# Mutating a helical minibinder against a CZB domain

The surface that this binder covers, on a CZB domain-containing protein from Rhodocyclales, is formed by two helical stretches and their adjoining loops. It is largely hydrophobic, with aromatic rings set among leucine, valine, isoleucine and methionine side chains, and a few polar and charged groups alongside.

The target sequence, which may be one domain of the protein: MEQVIAASALSSFVEVAKVDHLVFKFRIYMALFGLEPLPADGVVSHTGCRLGKWYYDGEGRNLFSQLPGYREMEAPHIVVHSSGKEALQAKAANDIAAMLKHVQAMEQGSVGVIDNLERMANAVAVDVNRV

The starting design, a minibinder of 86 residues: NNEGETEEEKNRRKKALLKEWKLKAFAFFGPVAAEPGPDEEGAFDEFEDALDKEIAENFKMDEDVSLAKQAILNFALTKYLILKAQ

The two are predicted to dock like this:
């Protein structure tokens, strides 16, 4: 029973984190294309977003830190937030080439975050099924 | 087919094209989809094909244009996935 509740909680959080991740990127794109303002200093840090709070101070750390994907997710998560902010800084400096390279880095980090969230969800599902 | 074009003229045309692509990407999903369906996936493929054609015709091997295409497609895809999740 406890393993099923934990697996369900992780699966639900992974889906929430994926949507939050899409919304984060969308706000970056909207600002880069001049459609809705977002100054670089308004970009939430990787520790201050919902995934970051879960990772450093929440259930991610407390319940799931031993799963495959947990440790590996940190670096790409930092890259998503830092590259998104750096893209906005480059746009403000009128450096479009640097902006585009930072967007590419943000998207590469995005793949890393999603892949590792899915590794964690899959690992906990396997454990439940072994019972 | 822009023979005799200076680098400044090419850069202005490149910037104008990227601005047009940005507007098309935003409009593509903006007013239409409360509930996305299969037709929107086909329309996304057509949008990507149109961008690829313009790059092949006008900006072959230009890294900045290739990166700009990737950013614009990811913008459109991100919007599509958010709308689909609703």
């Amino acid at each position: 029973m406890e393993q099923v509740i934990a697996a369900s909680a992780l699966s639900s959080f992974v889906e929430v984190a994926k949507v939050d991740h899409l919304v984060f990127k969308f706000r970056i794109y909207m600002a880069l294309f001049g459609l809705e303002p977002l100054p670089a200093d308004g970009v939430v840090s990787h520790t201050g977003c919902r995934l970051g709070k879960w990772y450093y101070d929440g259930e991610g750390r407390n319940l799931f830190s031993q799963l495959p994907g947990y440790r590996e997710m940190e670096a790409p998560h930092i890259v998503v937030h830092s590259s998104g902010k750096e893209a906005l800084q480059a746009k403000a400096a009128n450096d479009i080439a640097a902006m585009l390279k930072h967007v590419q880095a943000m998207e590469q980090g995005s793949v890393g975050v999603i892949d590792n969230l899915e590794r964690m969800a899959n690992a906990v599902a396997v454990d439940v099924n072994r019972v | 087919n822009n023979e005799g074009e200076t680098e400044e003229e090419k850069n202005r045309r490149k910037k104008a094209l990227l601005k047009e692509w940005k507007l098309k990407a935003f409009a593509f999903f903006g007013p239409v989809a409360a509930e996305p369906g299969p037709d929107e996936e086909g329309a996304f493929d057509e949008f990507e094909d149109a961008l690829d054609k313009e790059i092949a015709e006008n900006f072959k091997m230009d890294e900045d244009v290739s990166l700009a295409k990737q950013a614009i497609l990811n913008f459109a895809l991100t919007k599509y996935l958010i709308l689909k999740a609703q």

All structures and outcomes here are predictions, with no binding measurements behind them.

In the starting model, the binder's third helix supplied most of the interface, running from target Leu100 across the aromatic residues to target Leu22. Its first helix reached the region around target Phe33 and Leu35. Each variant was made from the best design so far and compared with it.

## Variant 1: Leu67Lys/Asn74Gln

With Leu67Lys/Asn74Gln, the modelled interface deteriorated sharply. On the binder's third helix, Leu67 had rested against target Leu100 and Gln104, and Asn74 against target Tyr29 and Glu107. The variant could not be placed reliably, so its new contacts were unknown. A charge beside target Leu100 was a plausible liability, but the longer amide at position 74 may also have contributed. The starting design was kept.

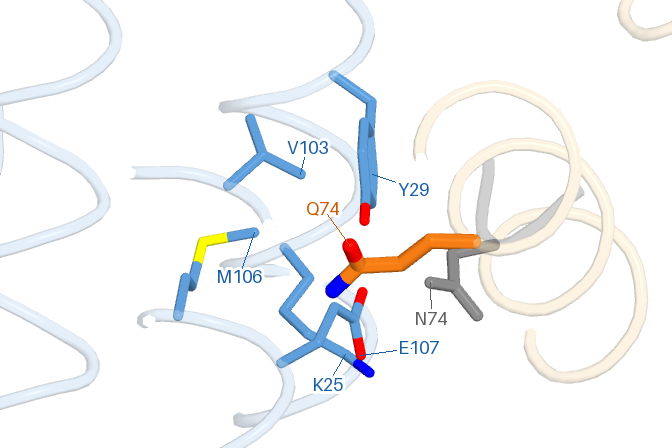
Asn74Gln laid onto the earlier pose near target Tyr29 and Glu107, with the old side chain gray, the new one orange and target residues blue. In every panel, a dashed line is a polar contact in that particular model; the description keeps to bonds found in a majority of the models.

## Variant 2: Phe75Arg/Ile82Leu

Phe75Arg/Ile82Leu was expected to be a far weaker binder and was dropped. Binder Phe75 had sat in the middle of the patch, among target Phe26, Tyr29, Met30, Phe33 and Leu35, while binder Ile82 met target Leu22, Val23 and Phe26. No dependable pose emerged afterwards. Burying arginine among those side chains would be costly, which made it the likelier cause, although the milder change to leucine was not tested separately.

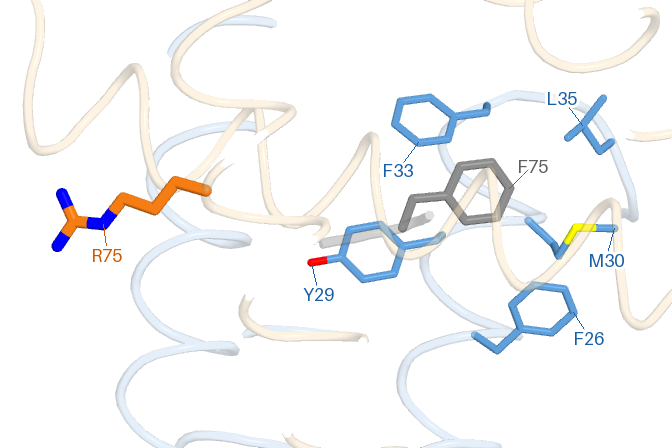
Phe75Arg superimposed on the earlier pose, among target Phe26, Tyr29, Met30, Phe33 and Leu35.

## Variant 3: Thr78Lys

Thr78Lys alone made the modelled interaction much weaker. The threonine, one turn along the third helix from binder Phe75, had lain against target Leu22 and Phe26, and with lysine the binder had no well-defined placement. A compact side chain probably suited this spot better than a long, charged one, especially with target Lys25 nearby. Threonine stayed.

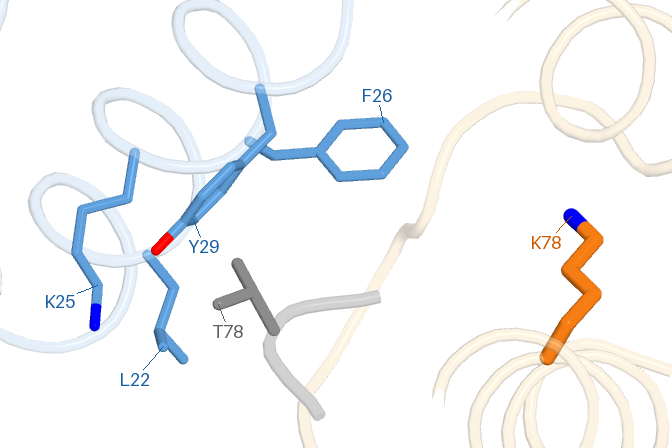
Thr78Lys overlaid on the earlier pose beside target Leu22, Lys25, Phe26 and Tyr29.

## Variant 4: Asn74Gly/Thr78Phe

Asn74Gly/Thr78Phe caused a large deterioration in the modelled interface and was set aside. The original residues had covered target Tyr29 and Glu107 from position 74, and target Leu22 and Phe26 from position 78. Their replacements gave no trustworthy complex. Phenylalanine matched the hydrophobic surroundings but may have been too bulky, while glycine removed a side chain and could have loosened the helix.

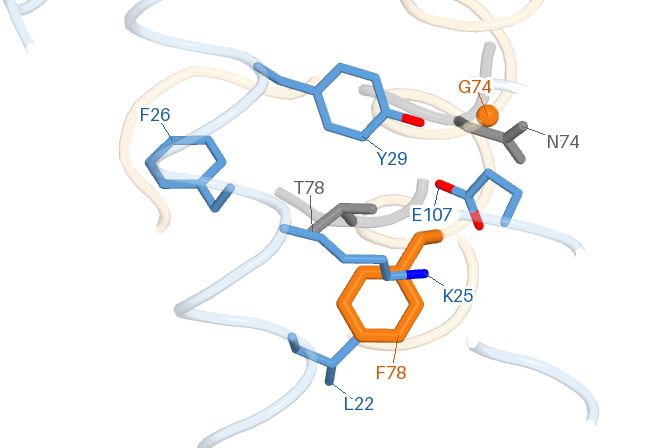
Asn74Gly/Thr78Phe placed on the earlier pose, with target Leu22, Phe26, Tyr29 and Glu107.

## Variant 5: Asn74Arg

For Asn74Arg, the prediction was a much weaker binder. Since the asparagine had touched target Glu107 as well as Tyr29, arginine might have offered a salt bridge, yet the binder found no convincing position. Perhaps the site lacked room for so long a side chain, as an opposite charge helps only when the geometry allows pairing. Asparagine was retained.

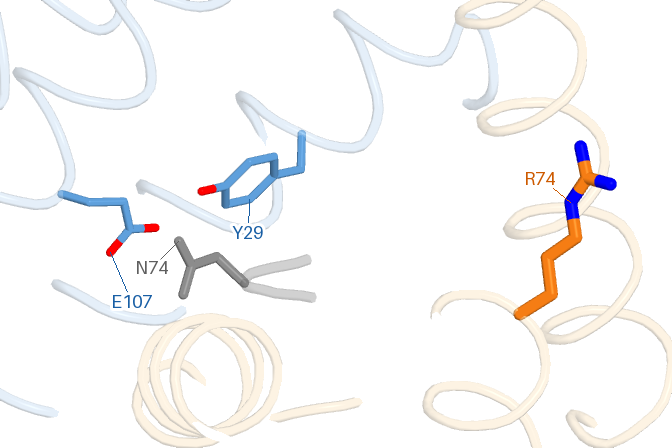
Asn74Arg mapped onto the earlier pose next to target Tyr29 and Glu107.

## Variant 6: Asn74His/Phe75Ser

When Asn74His/Phe75Ser was introduced, the modelled interaction got far weaker, and neither mutation was kept. Serine could hardly fill the space that binder Phe75 had occupied among the target's aromatic residues, and histidine put a ring where an amide had met target Tyr29 and Glu107. Lost hydrophobic burial seemed the simplest explanation, though there was no reliable pose to inspect and the two effects were entangled.

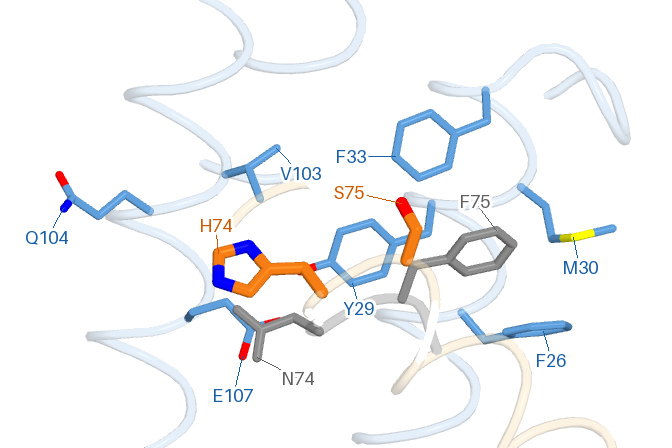
Asn74His/Phe75Ser on the earlier pose, near target Phe26, Tyr29, Met30, Phe33 and Glu107.

## Variant 7: Ala71Gly

Ala71Gly removed a single methyl group, and the modelled interface deteriorated severely. This third-helix alanine had only grazed target Tyr29, Phe33, Leu100 and Val103, but without it the binder's placement became uncertain. The methyl may have filled a small gap between the target helices, or glycine's flexibility may have unsettled the binding helix. The starting design remained the best so far.

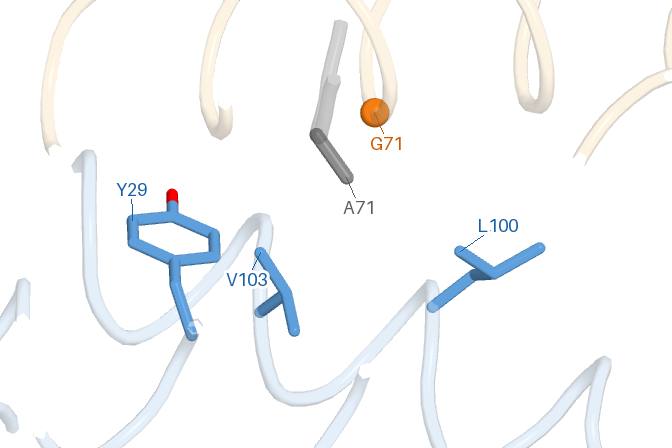
Ala71Gly superimposed on the earlier pose, facing target Tyr29, Leu100 and Val103.

## Variant 8: Lys79Tyr

With Lys79Tyr, the modelled interface improved. Both the old and the new side chain on the third helix lay against target Phe26, but tyrosine presumably gave that ring a broader, uncharged partner. On the binder's first helix, Asn11, Leu18 and Lys22 picked up target Ile96, Phe33 and Leu35, respectively. Binder Asn74 lost target Tyr29 and binder Phe75 lost target Leu35, suggesting a small adjustment of the whole interface. This became the best design so far.

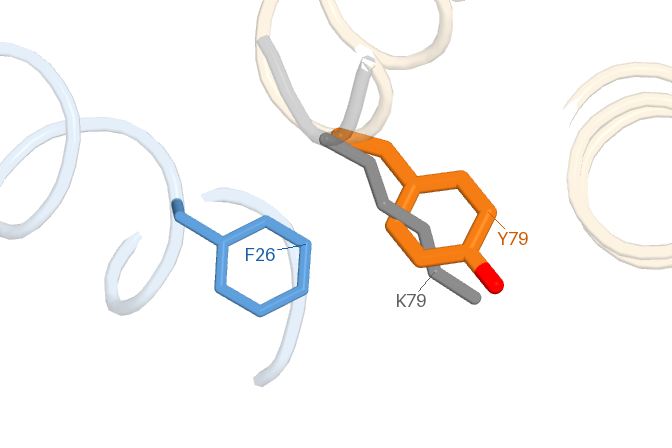
Lys79Tyr beside target Phe26.

## Variant 9: Asp52Met

Asp52Met was expected to be a much weaker binder than the Lys79Tyr design and was discarded. The aspartate, on the binder's second helix, had made no consistent contact with the target, yet the methionine variant lacked a credible pose. The contacts did not explain this result, though an effect on the binder's own fold was possible.

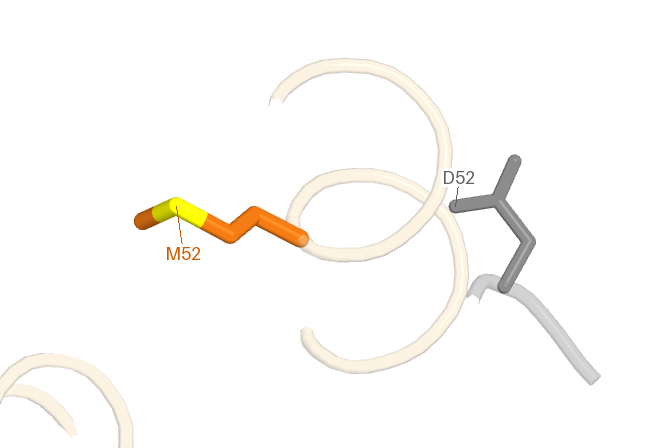
Asp52Met laid onto the earlier pose, with no target residue close enough to draw.

## Variant 10: Leu67Tyr/Phe75Tyr

Leu67Tyr/Phe75Tyr left the modelled interaction far weaker. Binder Leu67 had been nestled against target Leu100, Lys101 and Gln104, and binder Phe75 against target Phe26, Tyr29, Met30 and Phe33. Neither tyrosine could be located with confidence. Position 67 underwent the greater change in shape, whereas position 75 gained only a hydroxyl, so crowding at 67 was a reasonable but unproven explanation. The pair was rejected.

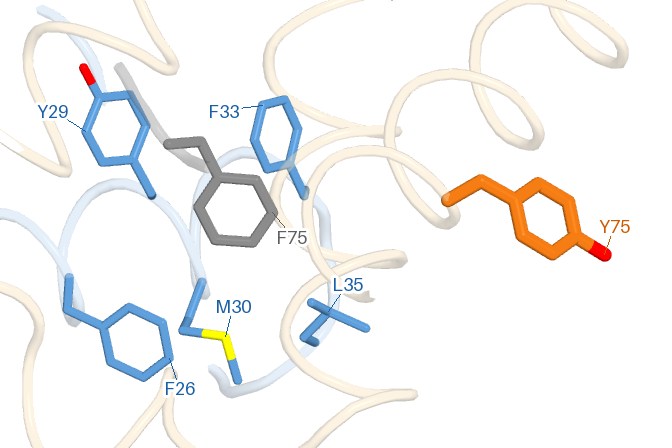
Phe75Tyr overlaid on the earlier pose among target Phe26, Tyr29, Met30, Phe33 and Leu35.

## Variant 11: Thr78Asp

After Thr78Asp, the modelled interface deteriorated greatly, so threonine again stayed. It had been touching target Leu22, Lys25 and Phe26, whereas aspartate yielded no settled arrangement. Any attraction to target Lys25 was probably outweighed by the cost of stripping water from a carboxylate. Together with Thr78Lys, this suggested that the site disfavored charge of either sign.

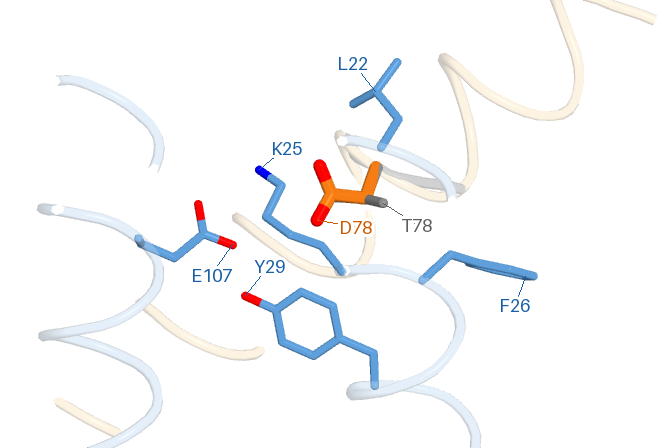
Thr78Asp placed on the earlier pose near target Leu22, Lys25, Phe26 and Tyr29.

## Variant 12: Lys14Leu/Phe26Met

Lys14Leu/Phe26Met made the modelled interaction much stronger. Both mutations lay on the binder's first helix. Where Lys14 had met target Ile96, leucine reached target Ala97 as well. At binder position 26, phenylalanine had touched target Met30 and Leu35, and methionine kept only the latter.

Elsewhere, binder Leu18 gained target Leu100, while binder Lys22 lost target Leu35 and binder Phe75 lost target Phe26. Leucine plausibly suited its nonpolar neighbors better than lysine had, and flexible methionine may have eased the fit, but neither could be credited alone. Both were carried forward with Lys79Tyr.

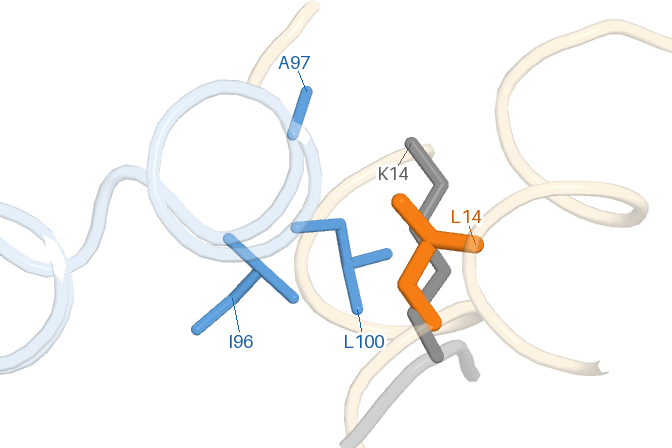
Lys14Leu with target Ile96, Ala97 and Leu100.

## Variant 13: Glu63Asn

Glu63Asn left the modelled interface essentially unchanged. The glutamate, early in the binder's third helix, had only brushed target Lys101, and asparagine made no lasting contact. Binder Leu18 also slipped away from target Leu100. The glutamate's charge apparently contributed little in this design, and with nothing gained the mutation was not adopted.

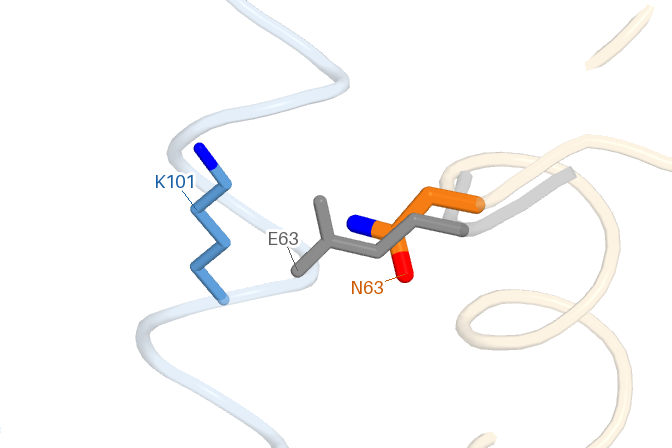
Glu63Asn near target Lys101.

## Variant 14: Leu18Ser/Ile82Lys

Leu18Ser/Ile82Lys was predicted to bind far more weakly and went no further. Binder Leu18 had bridged target Phe33 and Leu100 from the first helix, and binder Ile82 had covered target Leu22, Val23 and Phe26 from the third. The variant had no reliable binding geometry. Two separate hydrophobic contacts had been handed to polar side chains, and either loss might have been enough.

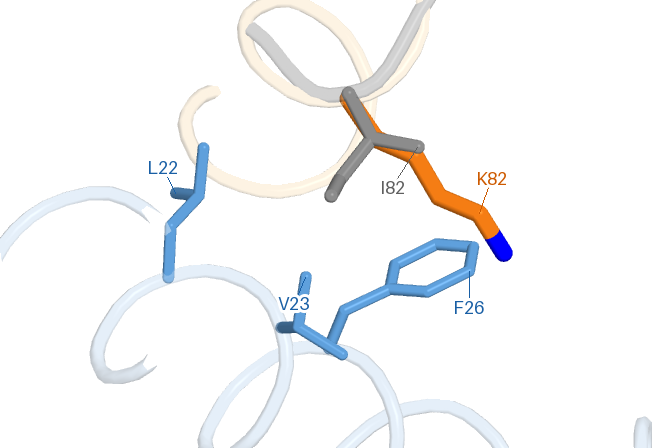
Ile82Lys mapped onto the earlier pose against target Leu22, Val23 and Phe26.

## Variant 15: Leu18Tyr/Glu63Pro

With Leu18Tyr/Glu63Pro, the modelled interaction got much weaker. Binder Tyr18 still reached target Phe33, but met target Ile96 in place of Leu100. Binder Pro63 had no steady partner, where glutamate had skimmed target Lys101. The larger ring may have fitted poorly, or proline may have disturbed the third helix. Loss of the charge seemed a less likely cause, given Glu63Asn. Neither mutation was kept.

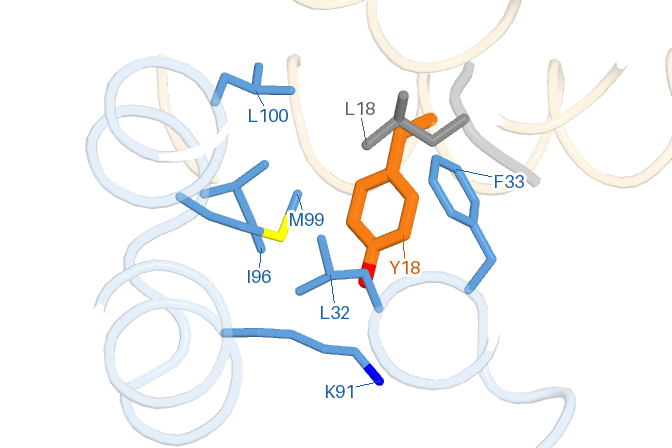
Leu18Tyr among target Phe33, Ile96, Met99 and Leu100.

## Variant 16: Lys22Gly/Asp64Lys

Lys22Gly/Asp64Lys was expected to be a stronger binder. On the first helix, Lys22 had leaned on target Phe33 and hydrogen-bonded to its backbone, whereas glycine made only glancing contact with target Phe33 and Leu35. On the third helix, Asp64 had scarcely reached target Ala97 and Leu100, and lysine now lay against that alanine.

Binder Lys19 and Leu23 both gained target Leu35, and binder Met26 gained target Phe26. In exchange, binder Asn11 lost hydrogen bonds to the backbone of target Asn94 and Ile96, and binder Leu14 lost target Ile96. Removing the long side chain may have let the first helix settle toward the target loop, although the two mutations were never separated. This became the best design so far.

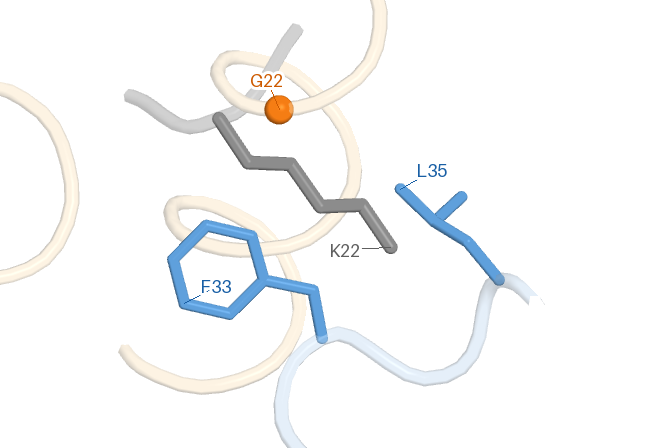
Lys22Gly next to target Phe33 and Leu35.

## Variant 17: Phe75Tyr/Tyr79Phe

Phe75Tyr/Tyr79Phe held the modelled interaction at about the same strength and was not adopted. Binder position 75 still met target Phe26, Tyr29, Met30 and Phe33, and position 79 still met target Phe26. Binder Ile72 gained target Phe33, while binder Met26 lost target Phe26. The rings appeared to matter more than which one bore the hydroxyl. That also cast more suspicion on Leu67Tyr in variant 10, although the background differed.

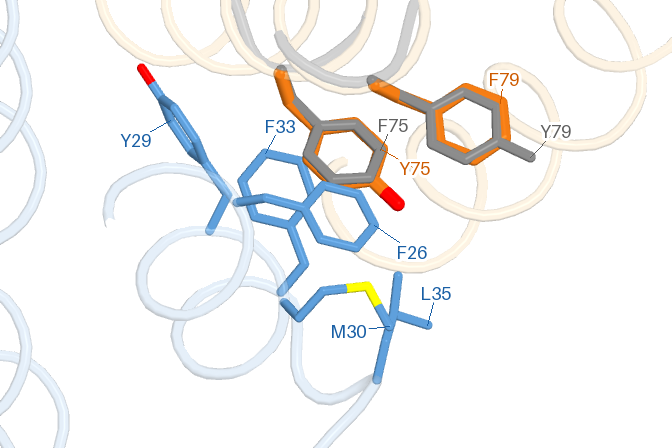
Phe75Tyr/Tyr79Phe with target Phe26, Tyr29, Met30, Phe33 and Leu35.

## Lys14Leu/Lys22Gly/Phe26Met/Asp64Lys/Lys79Tyr

The best design overall was variant 16, which carried these five mutations. Its interface was confidently modelled, and it was expected to be a far stronger binder than the start.

Its sequence: NNEGETEEEKNRRLKALLKEWGLKAMAFFGPVAAEPGPDEEGAFDEFEDALDKEIAENFKMDEKVSLAKQAILNFALTYYLILKAQ

In the final model, the third helix still spanned the site, from a salt bridge between binder Glu63 and target Lys101 to binder Leu81 and Ile82 on target Leu22. Along the first helix, Asn11 and Lys15 lay against target Ile96, with Lys15 also hydrogen-bonding to target Asn94. Binder Leu18 met target Phe33, binder Lys19 and Leu23 met target Leu35, and binder Met26 reached target Phe26 and Met30.

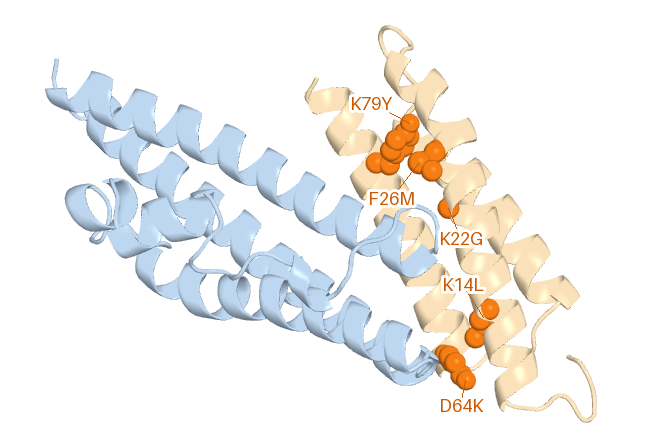
The whole final complex, with the target pale blue, the binder pale orange and the side chains that differ from the start as orange spheres.

The predictions favor a binder that covers this target's hydrophobic patch with closely fitted side chains. On the third helix, that means aromatic rings at 75 and 79, alanine at 71, and compact, uncharged residues such as asparagine at 74 and threonine at 78. Aliphatic residues at 67 and 82, and at 18 on the first helix, also appear preferred, though that evidence came only from double mutations. Leu14 with Met26, and Gly22 with Lys64, are likewise favored as pairs on the binder.

The predictions argue against either charge at binder position 78, arginine at 74, glycine at 71 and, for unclear reasons, methionine at 52. Less directly, they also disfavor trading the ring at 75 for a small or charged residue, putting polar side chains at 18, 67 or 82, and enlarging the leucines at 18 and 67 to tyrosine.